# A minibinder for a Klebsiella ead/Ea22-like family protein

The target was an ead/Ea22-like family protein from Klebsiella, possibly a single domain of it.

Target sequence: MTIKNDIAELTSEKLEEIRQRYRQTEVPKCHICGAEMTIQRISASRITYGCAGAIYDETGCHYAEGRSLADDHYAESRITVVDVSDPDVLDLVEALEKAQQRISELESDLSEWTDCKHDGATYHDMSGRERCGRCGADI

Starting binder sequence: GYHIYLMKGGKEMSEEDIKKYRKSIILFLKEVHEQAELLEKREPIDRIIIHLHKGRLIANYFNKNGKLLMRQREPVKPN

A model of the two together, with the target as the first chain:
């Protein structure tokens, strides 16, 4: 069967390489206070991070425990990193892995049919035919 | 879809403040819209809270679980 060869061109090793290349980079920590940083700007393949300091939500301005407005490192903590991650690529890799798994399952089922030696136990079906107990084929 | 809210001191911005900062709000919303488009490629946005604090606009982007995804501050004008 030629279907197996066409799909085998995309090995699990190659798919894992692609996944590692396109996954999100680790979120850096603030060099001033050690807190996990927050995105400040996205520009093409670059993400600028910085310390949030405070959280501004529907209920107002909230500081982390022991923090104040004076600890707002927004500009001072800023770092820009290259991040080429792409969730569409990661979704495609996942879909391809699922397809490869399904093909492997089907190939295994087919092998049981074609490689069965019919050398084990048998049973008789309702019509009285003797059948292989392993794969169900007529003997 | 996401919703954008204009806030000050834990409440909606007054009409007076909206008029006073109209130009800043319009310019900042353009930047917020551009950044939201890029951010949604990574993660869905539930809401964006734009807070007026000491004359500057600050946008906080949240997902539906309340996680802060991004914090964007109006640029300081040059001299």
């Amino acid at each position: 069967m030629t279907i197996k060869n066409d799909i085998a061109e995309l090995t699990s090793e190659k798919l894992e390489e692609i996944r590692q290349r396109y996954r999100q980079t680790e979120v850096p920590k603030c060099h001033i206070c050690g807190a996990e940083m927050t995105i400040q700007r996205i520009s093409a393949s670059r993400i600028t991070y910085g310390c949030a300091g405070a959280i501004y939500d529907e209920t107002g301005c909230h500081y982390a425990e022991g923090r104040s407005l004076a600890d707002d490192h927004y500009a001072e903590s800023r770092i820009t990193v290259v991040d080429v991650s792409d969730p569409d690529v990661l979704d495609l890799v996942e879909a391809l892995e699922k397809a490869q798994q399904r093909i492997s399952e089907l190939e295994s089922d087919l092998s049981e049919w074609t490689d069965c030696k019919h050398d084990g136990a048998t049973y008789h079906d309702m019509s009285g035919r003797e059948r292989c107990g392993r794969c169900g084929a007529d003997i | 879809g996401y919703h954008i809210y204009l806030m000050k001191g834990g409440k909606e911005m007054s009409e007076e403040d909206i008029k006073k900062y109209r130009k800043s709000i319009i310019l900042f919303l353009k930047e917020v819209h551009e950044q939201a488009e890029l951010l949604e490629k990574r993660e869905p946005i539930d809401r964006i809270i734009i807070h007026l604090h000491k004359g500057r606009l600050i946008a906080n982007y949240f997902n539906k679980n309340g996680k802060l995804l991004m914090r964007q501050r109006e640029p300081v004008k040059p001299n």

Every structure and binding effect described here was predicted by computation, not measured.

## The binder's helix and sheet

The first design replaced the binder's helix residue Leu38 with methionine (Leu38Met), and its predicted effect was neutral. Methionine lay against target Ile42 as leucine had, one greasy side chain standing in for another. Binder Arg42 lost its hydrogen bond to target Ser85 at no evident cost. The starting binder remained the baseline.

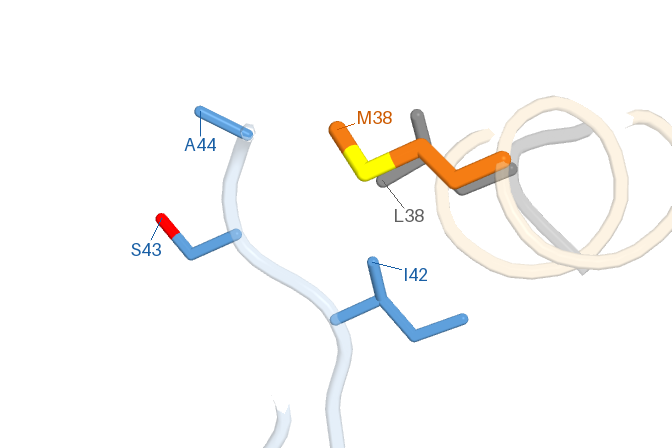
Leu38Met beside target Ile42, Ser43 and Ala44, with the old side chain gray, the new one orange and target residues blue. Each close-up shows one of several predicted models, with close polar atoms joined by dashes; the text counts only contacts that most of the models share.

Asn60Gln, in the binder's third strand, also left predicted binding about the same. Asparagine had both touched target Tyr56 and hydrogen-bonded to its backbone. The longer glutamine kept only the packing, and the Arg42 bond to target Ser85 disappeared again, so neither hydrogen bond seemed essential.

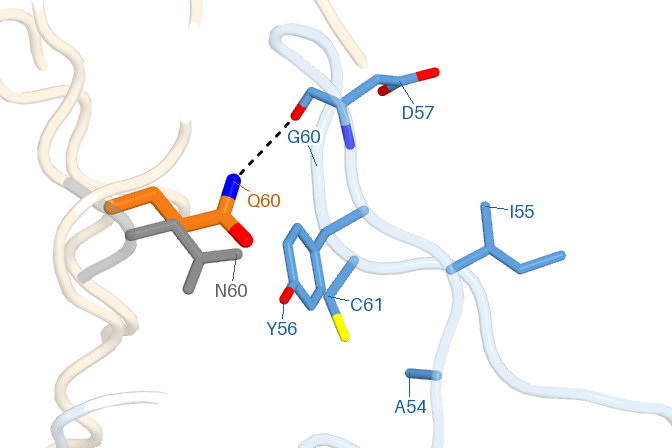
Asn60Gln near target Ile55, Tyr56 and Asp57.

With Lys54Leu and Asn60Ser together, the design was expected to be a far weaker binder, and it could not be placed reliably on the target. The loop residue Lys54 had only grazed target Leu69. Serine may have been too small to cover target Tyr56 as asparagine and glutamine did, or leucine may have disturbed the loop; neither was tested alone.

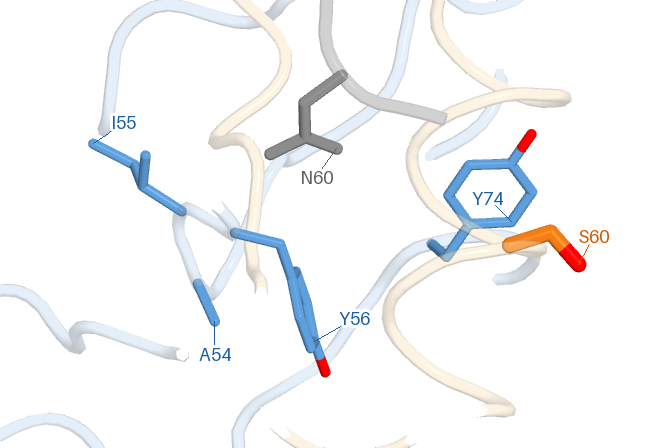
Asn60Ser overlaid on the baseline pose, near target Ala54, Ile55, Tyr56 and Tyr74.

Leu38Ala with Leu39Phe made no appreciable predicted difference. Both helix positions still met target Ile42, and the larger phenylalanine also reached target Ile39, while Arg42 lost its bond to target Ser85. This hydrophobic patch apparently accepted a different distribution of bulk.

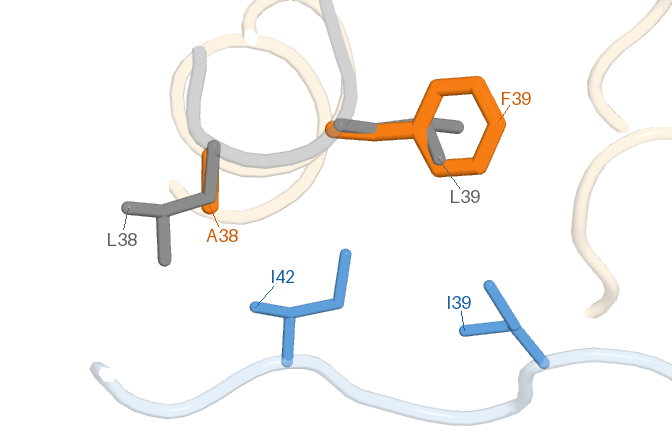
Leu38Ala and Leu39Phe with target Ile39 and Ile42.

The predicted effect of Arg47Tyr, in the second strand, was negligible. Arginine had formed a salt bridge with target Glu58, whereas tyrosine made no lasting contact with the target. The charge pair seemed dispensable, as exposed salt bridges often are.

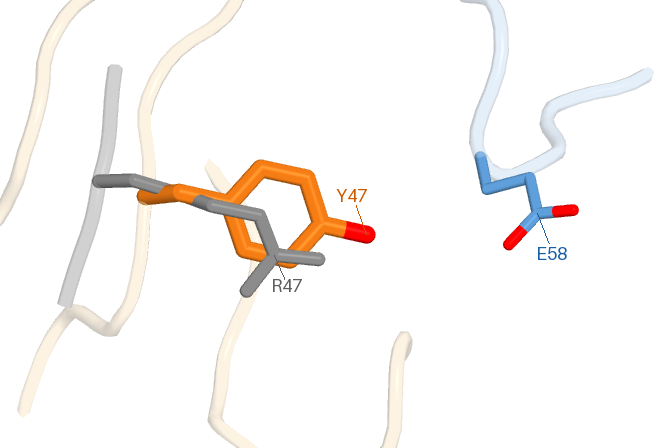
Arg47Tyr and target Glu58.

Lys41Asn produced a design expected to bind much like the baseline. This helix lysine had only brushed target Pro87, and the shorter asparagine made no consistent contact, so there was probably little to lose. The bond from Arg42 to target Ser85 was again absent.

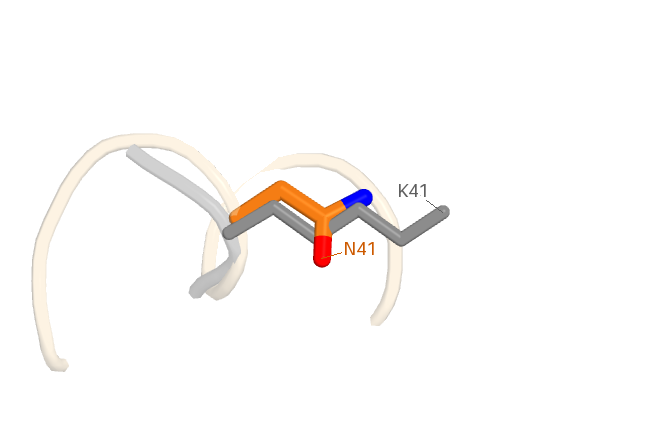
Lys41Asn, with no target residue close enough to draw.

## The fourth strand and other contact sites

For Leu38Glu combined with Met70Gln, the predicted effect was strongly negative, and no dependable complex emerged. Leu38 had rested against target Ile42, while Met70, in the binder's fourth strand, had lain across target Ile39, Gln40 and Arg41. Both replacements put polar groups into packing sites, and this design alone could not separate their effects.

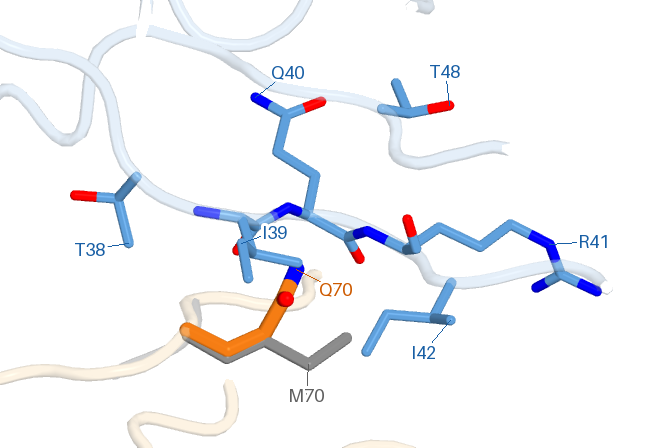
Met70Gln overlaid on the baseline pose, beside target Ile39, Gln40, Arg41 and Ile42.

Arg47Asn with Ile58Val was also expected to bind far more weakly, and its position on the target was uncertain. Arg47 had paired with target Glu58, and Ile58, in the third strand, had pressed against target Tyr56. Since Arg47Tyr had given up the salt bridge harmlessly, that loss was an unlikely explanation. Valine may have covered the tyrosine less well, or asparagine, a poor strand former, may have unsettled the sheet.

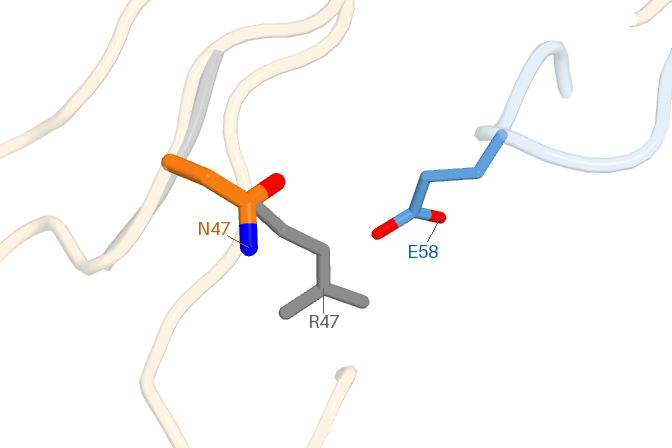
Arg47Asn overlaid on the baseline pose, with target Glu58.

Met70Gln alone had a large negative predicted effect, again leaving no credible bound arrangement. Glutamine is close to methionine in size but ends in an amide that needs hydrogen-bond partners. The surface formed by target Ile39, Gln40 and Arg41 therefore seemed to call for a nonpolar side chain.

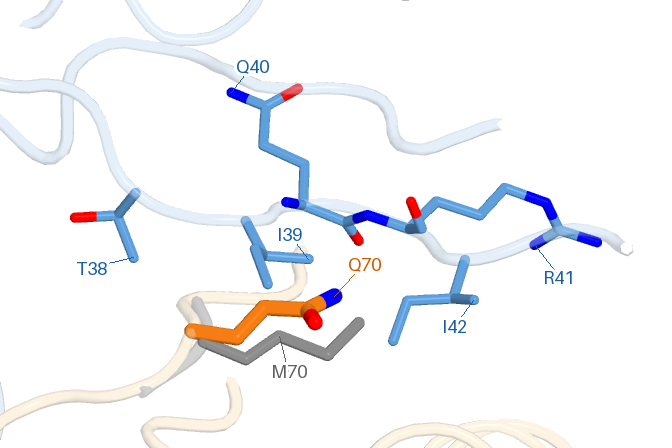
Met70Gln overlaid on the baseline pose, next to target Thr38 through Ile42.

Leu38Glu alone left predicted binding essentially unchanged. Glutamate still touched target Ile42 as leucine had, perhaps through its methylene groups with the charge facing water. Met70Gln was thus enough to account for the earlier result with both replacements.

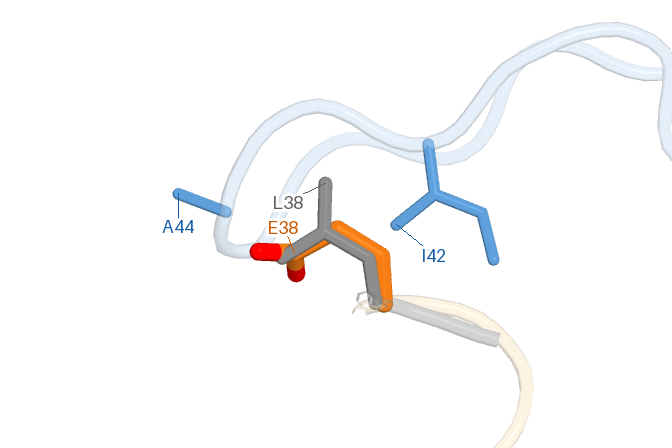
Leu38Glu beside target Ile42 and Ala44.

Lys41Gln with Arg73Tyr came out level with the baseline in predicted binding. Gln41 gave up the faint contact with target Pro87. In the fourth strand, Tyr73 kept arginine's packing against target Tyr74 but lost the backbone hydrogen bond to it and the salt bridge to target Asp72. Arg42 also let go of target Ser85. The arginine's polar contacts at position 73 appeared optional.

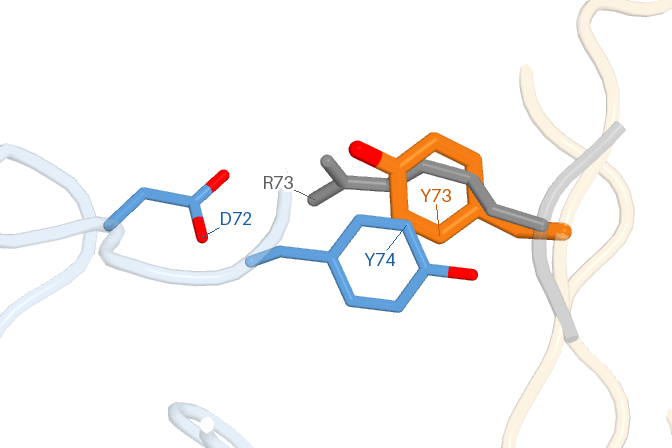
Arg73Tyr with target Asp72 and Tyr74.

Arg71Pro was expected to be a much weaker binder and gave no trustworthy docked structure. Arg71 had joined the fourth strand to target Ile39 through a backbone-to-backbone hydrogen bond. It had also touched target Ala52, bonded to that residue's backbone and paired with target Asp72. Proline has no backbone NH and fits poorly in strands, so it probably broke the strand pairing as well as removing the side-chain contacts.

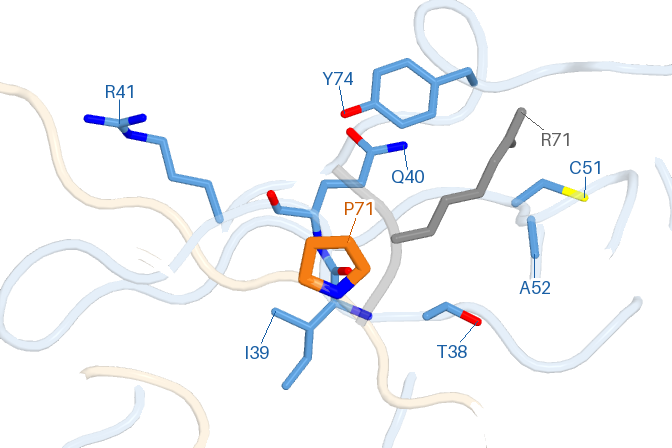
Arg71Pro overlaid on the baseline pose, near target Ile39, Ala52 and Tyr74.

## The loops and the strand pairing

Lys8Arg with Lys54Gly, both in binder loops, had a positive predicted effect, and this design became the baseline. Position 8 made no sustained target contact before or after, and position 54 still only skimmed target Leu69. The contacts did not explain the gain. Glycine may have eased the turn, but neither replacement was tested separately.

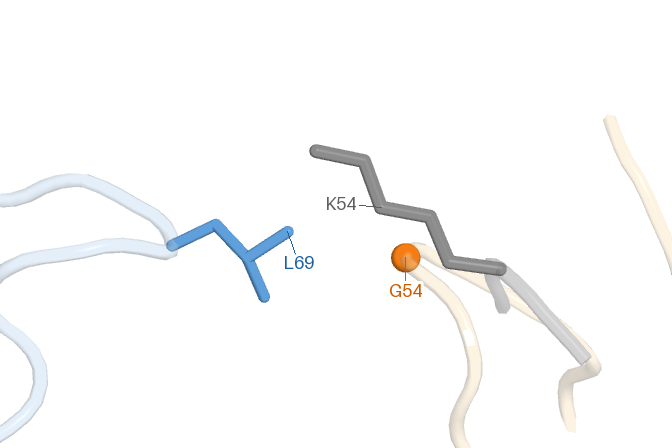
Lys54Gly near target Leu69.

Adding Gly10Asn and Leu69Tyr to the new baseline sharply weakened predicted binding and left the binder's placement unresolved. The loop residue Gly10 had lightly touched target Glu58 and Thr59, and binder Leu69, in the fourth strand, had lightly touched target Thr38 and Ile39. Either larger side chain might have crowded its surroundings or altered the fold.

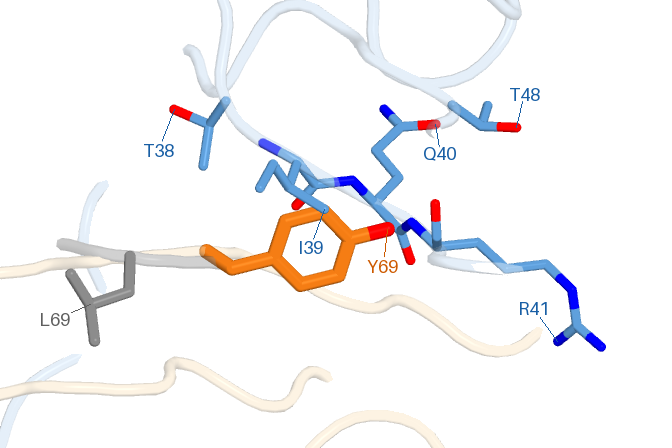
Leu69Tyr overlaid on the baseline pose, near target Thr38, Ile39, Gln40 and Arg41.

The predicted effect of Leu69Ala alone was also strongly negative, with no reliable complex. Binder Leu69's marginal contact with target Thr38 and Ile39 hardly explained so large a loss. One possibility, consistent with both the alanine and tyrosine designs, was that leucine's shape helped hold the fourth strand in position.

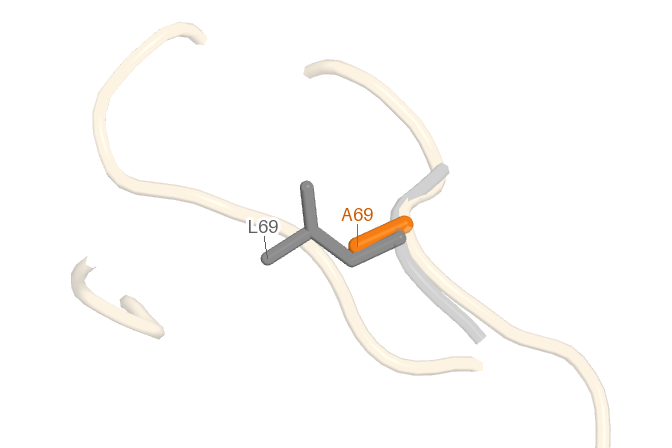
Leu69Ala overlaid on the baseline pose, with no target residue close enough to draw.

Arg71Gln was expected to be a stronger binder and was carried forward as the baseline. Unlike proline, glutamine preserved the backbone bond to target Ile39. It gave up arginine's contacts with target Ala52 and Asp72, and instead bonded to the backbone of target Ala54, leaned against target Tyr56 and made a backbone hydrogen bond to target Tyr74. The shorter, neutral side chain may simply have fitted this site better.

Other contacts shifted too. Binder Arg42 gained contact with target Ile47 and a bond to the backbone of target Asp83, and binder His51 met target Gly60. Binder Met70 lost touch with target Gln40, and Arg73 lost its salt bridge to target Asp72.

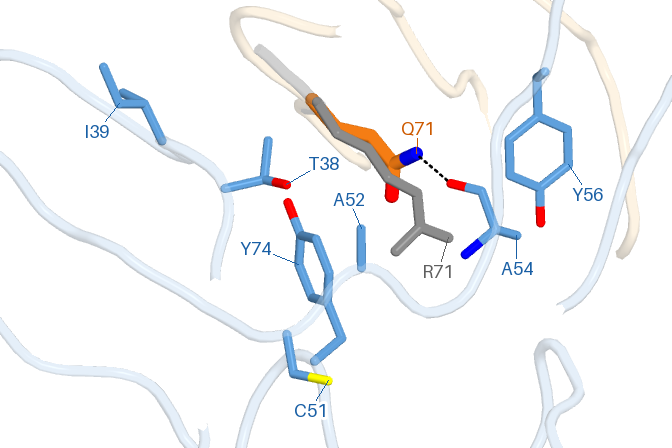
Arg71Gln among target Ile39, Ala52, Ala54, Tyr56 and Tyr74.

## The contacts at target Ile42 and Tyr74

Leu38Arg brought no clear change in predicted binding, so the baseline stood. Arginine kept leucine's contact with target Ile42 and added a hydrogen bond to its backbone, while binder Met70 regained target Gln40. The new positive charge sat close to target Arg41, however, and repulsion may have offset those gains.

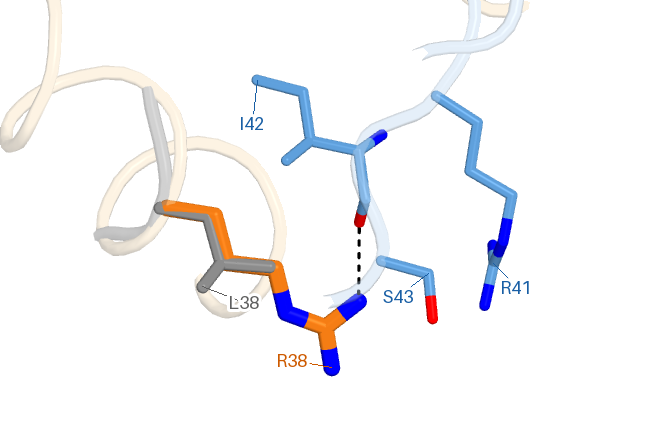
Leu38Arg beside target Arg41, Ile42 and Ser43.

Leu38Arg with Arg73Ile was likewise expected to bind about as well as the baseline. Arg38 again bonded to and touched target Ile42, close to the like charge of target Arg41. Ile73 retained the packing and backbone bond with target Tyr74 but lost arginine's bond to the backbone of target Ala52. Binder Phe62 gained contact with target Tyr56, and Met70 with target Gln40 and Ile42, while Gln71 lost its contacts with target Tyr56 and Tyr74. These shifts may have balanced out.

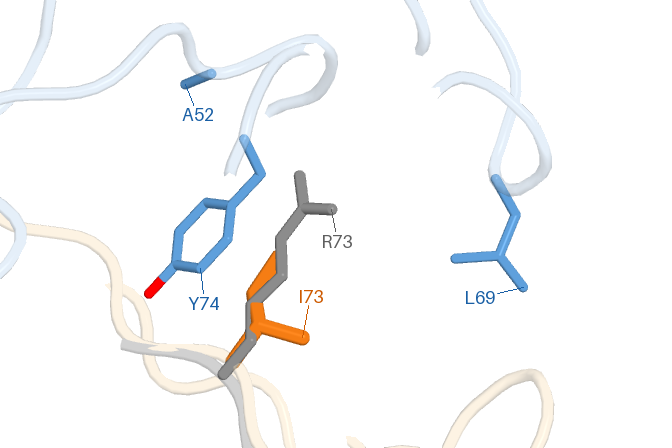
Arg73Ile near target Ala52, Leu69 and Tyr74.

## What the target wants

The best design carried Lys8Arg, Lys54Gly and Arg71Gln. It was expected to be a far stronger binder than the starting sequence, and its interface was modelled with confidence.

Final sequence: GYHIYLMRGGKEMSEEDIKKYRKSIILFLKEVHEQAELLEKREPIDRIIIHLHGGRLIANYFNKNGKLLMQQREPVKPN

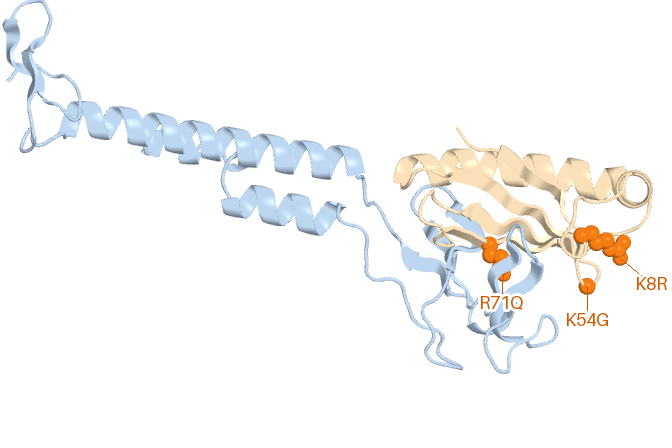
The final complex, with the target pale blue, the binder pale orange and side chains that differ from the start as orange spheres.

The predictions favored a binder strand paired with target Ile39, with leucine at binder position 69, nonpolar methionine at 70 and glutamine, in preference to arginine, at 71. Leu69Ala, Met70Gln and Arg71Pro each caused a large predicted loss alone and were the clearest replacements to avoid.

Target Tyr56 was covered by binder His51, His53, Ile58, Asn60 and Gln71, with Ile49 and Phe62 against neighboring target Asp57. Designs that shortened position 58 or 60 fared poorly in the predictions, though always alongside another replacement, so keeping their bulk was the cautious choice. Arg8 and Gly54 were favored as a pair.

On the helix, binder Gln35, Leu38 and Leu39 met target Ile42, while Glu31 and Arg42 formed salt bridges with target Arg41 and Asp83, respectively. Position 38 accepted nonpolar or charged side chains, position 41 accepted neutral amides, and position 73 needed no positive charge to lie against target Tyr74. Overall, the predictions favored close packing and intact strand pairing more than salt bridges to target Glu58 or Asp72.